The target is a DUF4258 domain-containing protein from a Thermoprotei archaeon.

Target sequence: MRIIYSLHALERMRQRGIDKKLVTLCIQDSDKSEEIEGVYRCIKKIDNKVIITIYKQENDKFIVITAYLSSRLHKYLG

Starting nanobody sequence, numbered sequentially: QVQLVETGGGLVQAGGSLRLSCAASGRTFRINGMAWFRQAPGTEREFVALILWDGSTNYADSVKGRFVISRDNDKNMAYLQMNSLKSEDTAIYYCGASRLPSSKLIRSGSGIAYWGQGTQVTVSS

All structures here are computed, and every effect on binding is a prediction drawn from them rather than a measurement.

Carrying M34->I in CDR1 and S103->R in CDR3, the binder is predicted to attach about as firmly as the starting design. The start has no reliable pose for comparison. In the mutant, I34 makes no lasting target contact, while R103 forms a backbone-to-backbone hydrogen bond with target Q28. That bond brings no net gain, and the start remains the incumbent.

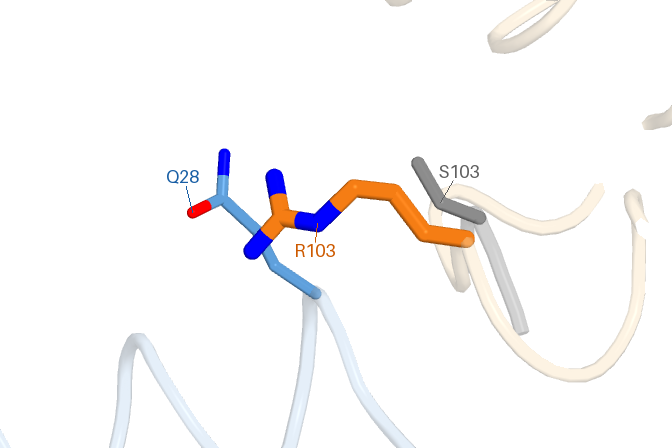
S103->R beside target Q28, with the old side chain in gray, the new one in orange and target residues in blue. The close-ups each come from a single predicted structure, whose polar contacts are dashed; the discussion ignores those that don't recur across predictions.

Taken as a whole, the mutant with D54->I in CDR2 and S103->Y in CDR3 may well bind less tightly than the incumbent, according to the model. It exchanges two small polar side chains for bulkier, more hydrophobic ones. Neither design settles into a dependable pose, so contacts cannot explain the decline.

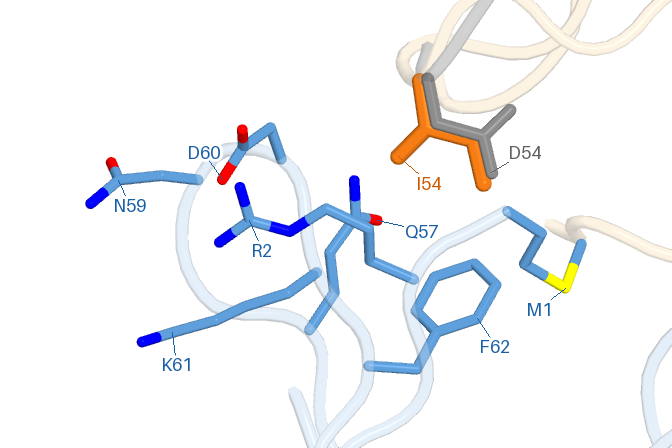
D54->I near target M1, Q57, D60 and F62, with the old binder laid onto the new pose.

Relative to the incumbent, the CDR3 pair L100->A and L105->F is expected to bind worse. One hydrophobic side chain shrinks and the other becomes aromatic. The placement stays uncertain, and either change could be responsible.

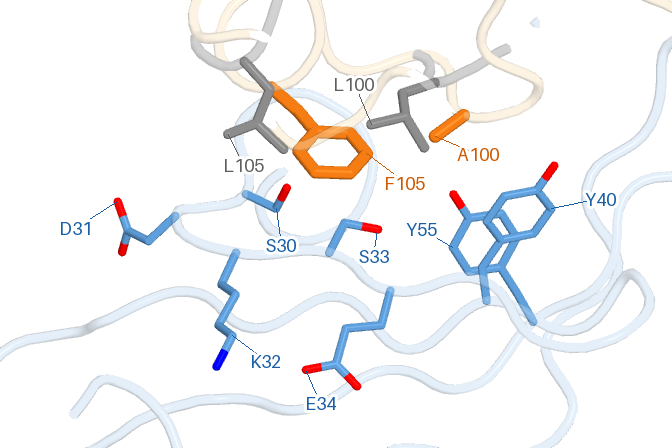
L100->A and L105->F with target S30 to E34, Y40 and Y55.

The mutant with N32->Y in CDR1 and L105->N in CDR3 is judged worse in predicted binding. A small amide becomes a large ring and a leucine becomes polar, but there is again no trustworthy interface to interpret.

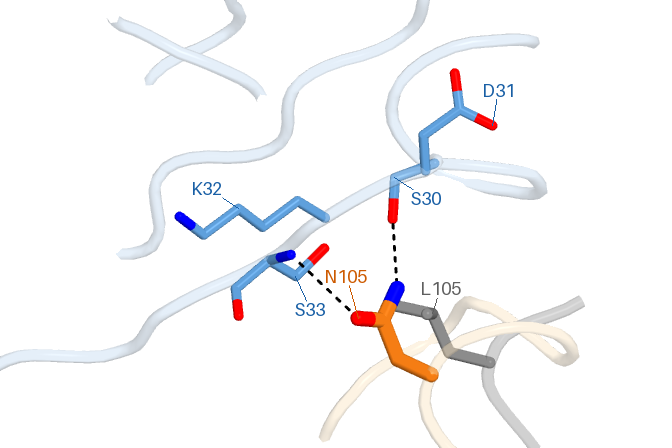
L105->N beside target S30, D31, K32 and S33.

With L100->R and K104->R, both in CDR3, the binder is impaired in modelled binding. The pair adds a positive charge and enlarges an existing one, without producing a defined pose.

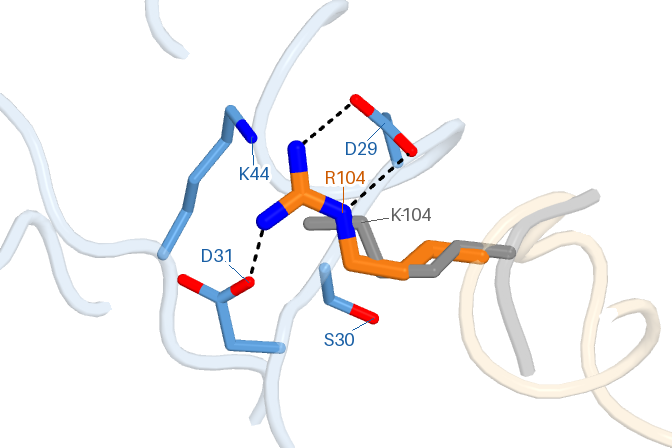
K104->R with target D29, S30, D31 and K44.

Carrying K104->Y and L105->T in CDR3, the binder is predicted to attach less firmly. The loop gives up a positive charge and some aliphatic bulk, though the uncertain placement leaves the cause open. The start is still the incumbent.

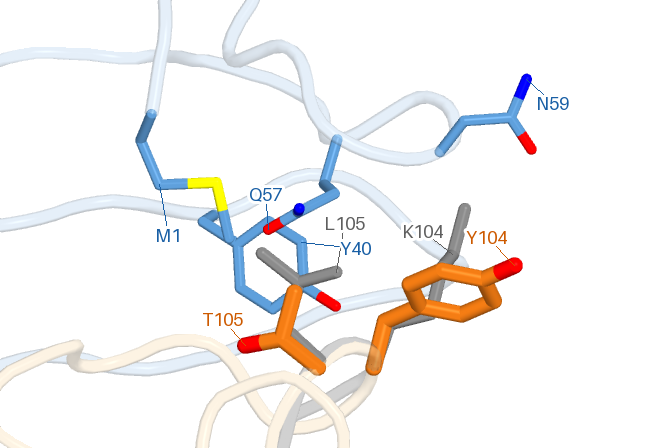
K104->Y and L105->T with target M1, Y40, Q57 and N59, the old binder laid onto the new pose.

As modelled, the mutant with W53->Y in CDR2 and L100->I in CDR3 may well bind more tightly than the incumbent. A credible pose now appears, with I100 resting against target Y40 and Y53 holding no consistent contact. The branched isoleucine plausibly suits the aromatic surface, but the smaller ring at 53 may also help, and the two are not separated. Both substitutions carry forward in the new incumbent.

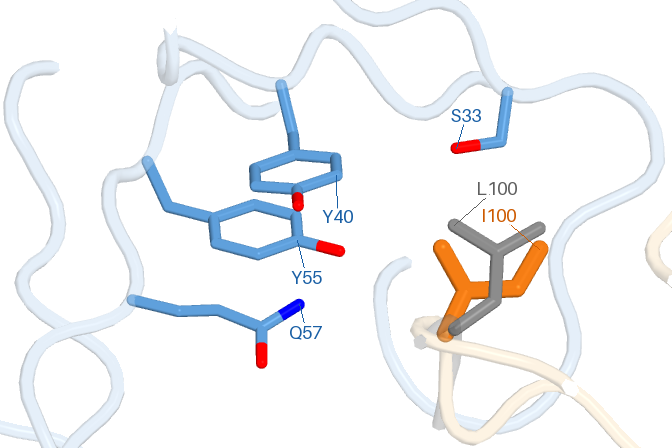
L100->I with target S33, Y40, Y55 and Q57.

Relative to this incumbent, K104->L in CDR3 is expected to bind far worse. Binder K104 lies against target D29 and D31 and forms salt bridges with both, despite the like charge of target K44 nearby. Leucine cannot pair with these carboxylates, and the mutant has no reliable pose. This single substitution suggests that the charge pairing is an important anchor.

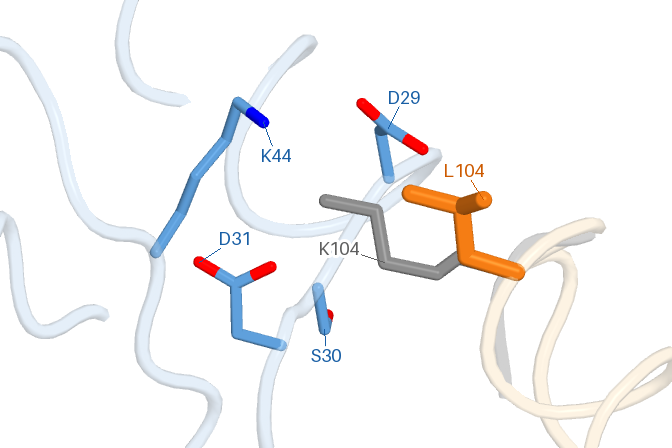
K104->L with target D29, S30, D31 and K44, the mutant laid onto the earlier design's pose.

The mutant with N32->I in CDR1 and K104->R in CDR3 is judged weaker in predicted binding, and its pose becomes uncertain. Isoleucine lacks the amide with which binder N32 can hydrogen-bond to target Q57. Arginine keeps the charge needed for target D29 and D31, but its broader tip may fit poorly near target K44. Either could account for the loss.

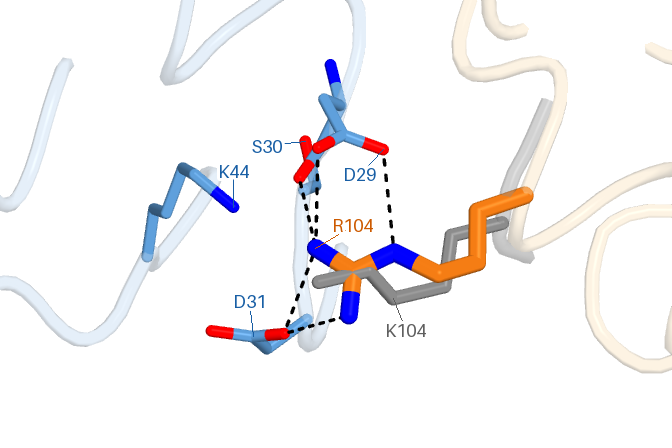
K104->R near target D29, D31 and K44.

With L105->Q in CDR3, the binder is impaired in modelled binding. Leucine lies along target S30, D31, K32 and S33, where a loop enters a strand, whereas the glutamine mutant has no settled position. Although these target residues are polar, their backbone and side-chain carbons seem to favor a compact hydrophobic partner.

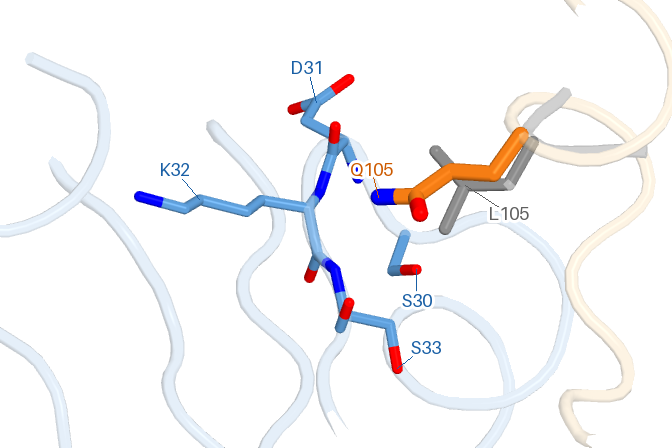
L105->Q alongside target S30 to S33.

Carrying R99->L and P101->L in CDR3, the binder is predicted to attach far less firmly. In the incumbent, the backbone of R99 hydrogen-bonds to target Q57, and P101 sits against the hydrophobic target residues M1, I27 and F62. The mutant cannot be placed with confidence. Leucine retains both a backbone and hydrophobicity, so an altered loop shape is a possible cause.

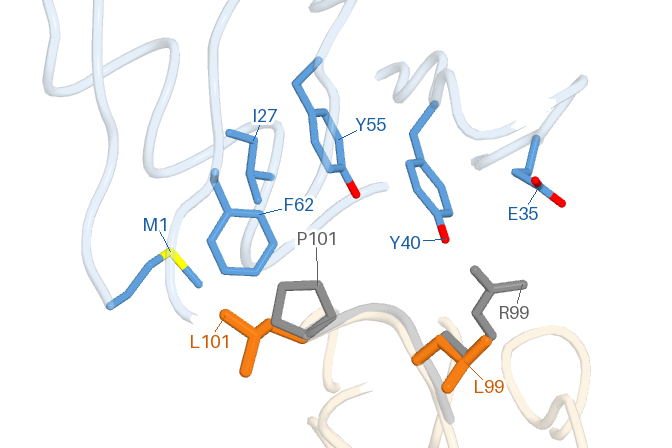
R99->L and P101->L with target M1, I27, Y40 and F62, the mutant laid onto the earlier design's pose.

The mutant with R30->F in CDR1 and R99->F in CDR3 may well bind much less tightly, by prediction. Binder R30 contacts target D60 and forms a salt bridge that phenylalanine cannot reproduce. The backbone bond from R99 to target Q57 is also no longer evident, as the pose dissolves. Removing two positive charges near an acidic surface is plausibly costly, but their shares are unknown.

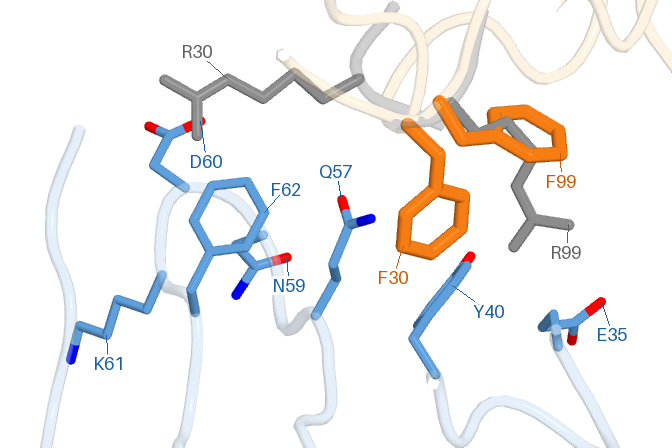
R30->F and R99->F with target E35, Y40, Q57 and D60, the mutant laid onto the earlier design's pose.

Relative to the incumbent, P101->M in CDR3 is expected to bind worse. Methionine should suit target M1, I27 and F62 chemically, yet no dependable pose remains. Together with the earlier leucine mutant, this suggests that proline's compact ring or backbone restraint matters beyond its hydrophobicity.

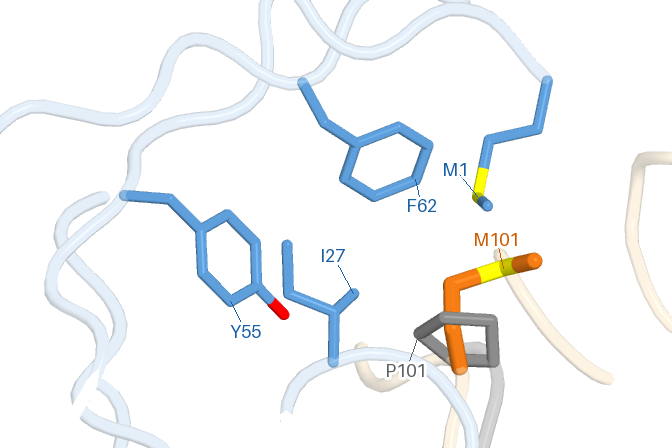
P101->M with target M1, I27, Y55 and F62.

The S102->N mutant, altered in CDR3, is judged worse in predicted binding. Serine hydrogen-bonds to the backbone of target S30, while asparagine leaves the placement unresolved. The longer amide can also form hydrogen bonds, but probably does not fit so close to the target's main chain.

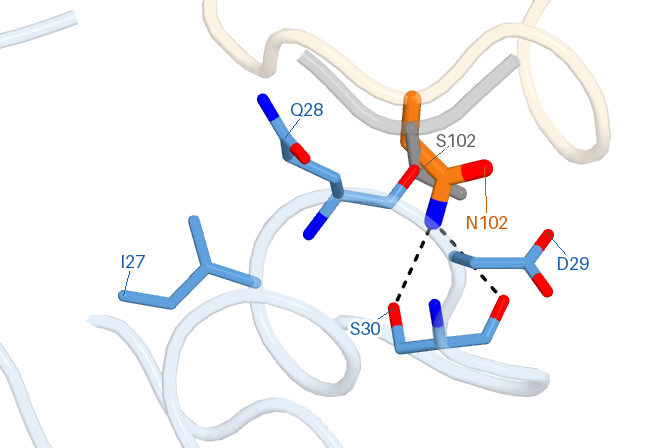
S102->N beside target I27, Q28, D29 and S30.

With N32->D in CDR1 and K104->R in CDR3, the binder is impaired in modelled binding and loses its defined pose. Aspartate matches asparagine in size but cannot donate a side-chain hydrogen bond to target Q57, and it adds negative charge. Arginine again replaces the lysine paired with target D29 and D31. It appears only in double mutants, so its own effect is undetermined.

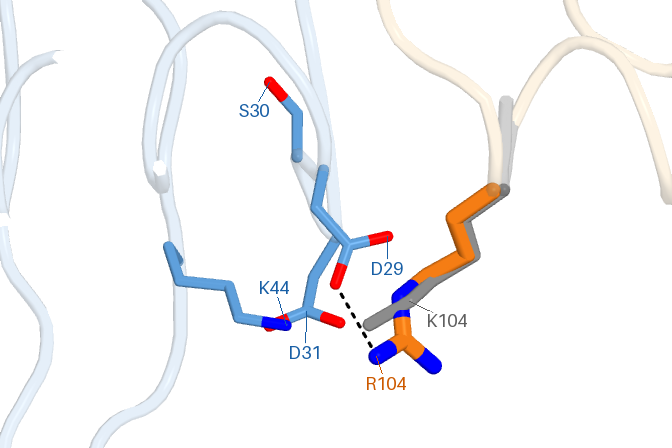
K104->R with target D29, S30, D31 and K44.

Carrying R30->H and N32->T in CDR1, the binder is predicted to attach less firmly, again without a reliable pose. Histidine is shorter than arginine and mostly neutral, making it a poor salt-bridge partner for target D60. Threonine may not reach target Q57 as asparagine does. The incumbent remains the W53->Y, L100->I design.

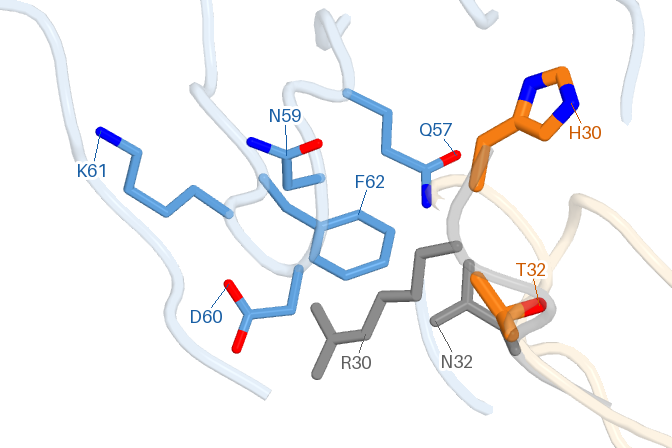
R30->H and N32->T with target Q57, N59, D60 and F62.

Taken alone, S103->R in CDR3 may well bind more tightly than the incumbent in the model. Serine only grazes target Q28, a helix residue, whereas R103 forms a backbone-to-backbone hydrogen bond with it. Elsewhere, binder D54 gains a hydrogen bond to the backbone of target M1, and binder L105 loses contact with target S33. Since the new bond at 103 uses the main chain, arginine may act by reseating the loop. The substitution carries forward, and its earlier neutral result alongside M34->I suggests that its value depends on the surrounding sequence.

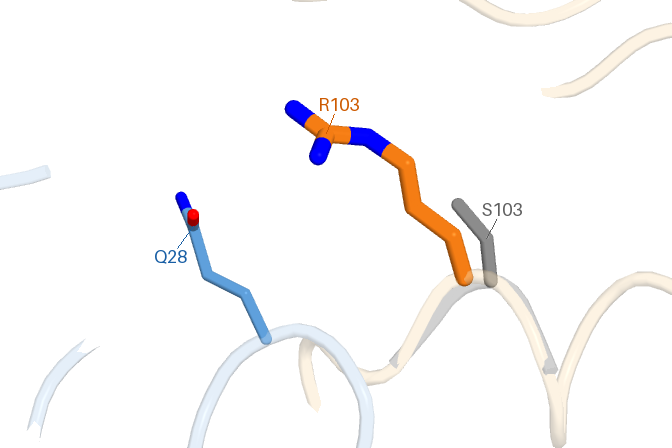
S103->R beside target Q28.

Relative to the new incumbent, I31->L in CDR1 with I100->F in CDR3 is expected to bind far better. Binder I31 has no persistent contact, but L31 lies against target Q57 and D60. F100 keeps the contacts with target S33 and Y40 and extends to E34, probably because its ring covers more of the strand surface.

The pose also shifts. In CDR2, L52 meets target Q28, Y53 moves from target D60 to M1, and D54 trades its hydrogen bond to the M1 backbone for one to Q28. The backbone bond from binder R99 to target Q57 is lost. Neither substitution can be credited alone, and both are retained.

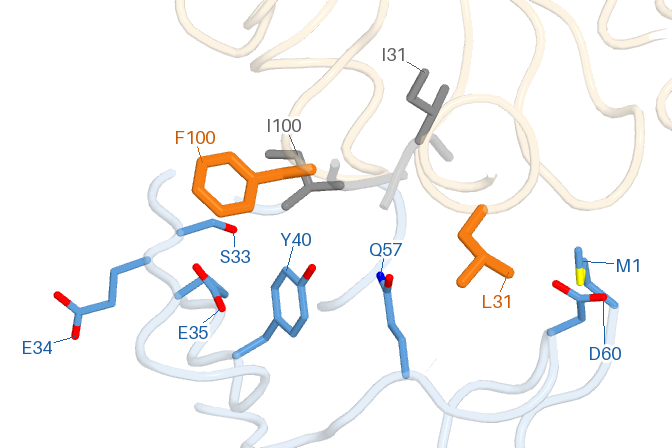
I31->L and I100->F with target S33, E34, Y40, Q57 and D60.

This mutant is the best design overall, with a confidently modelled interface and far better predicted binding than the start. Its net substitutions are I31->L, W53->Y, L100->F and S103->R.

Final sequence: QVQLVETGGGLVQAGGSLRLSCAASGRTFRLNGMAWFRQAPGTEREFVALILYDGSTNYADSVKGRFVISRDNDKNMAYLQMNSLKSEDTAIYYCGASRFPSRKLIRSGSGIAYWGQGTQVTVSS

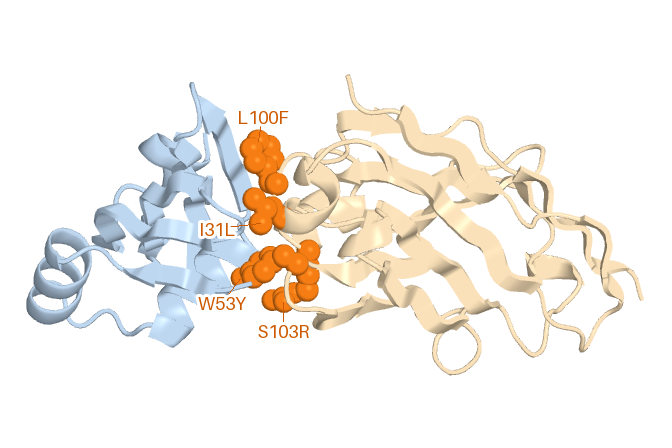
The whole final complex, with the target in pale blue, the binder in pale orange and side chains that differ from the start as orange spheres.

The predictions favor a binder whose CDR3 follows the target from Q28 to E34. They support an aromatic residue at binder position 100 against target S33, E34 and Y40, proline at 101 against F62, and a small hydroxyl at 102 for hydrogen bonding to S30. Arginine at 103 engages Q28 through backbone and side chain, lysine at 104 pairs with D31, and leucine at 105 rests on K32. In CDR1, the favored design uses R30 for a salt bridge with target D60, L31 against Q57 and D60, and the N32 amide for Q57. In CDR2, L52 and D54 meet target Q28, while the Y53 ring covers M1 and F62.

The predictions most clearly disfavor exchanging the charge at binder position 104 for a hydrophobic side chain. They also argue against a flexible replacement for P101, a larger residue at 102 and a polar one at 105. Replacing R30, N32 or R99 appears unfavorable too, although that evidence comes only from paired substitutions.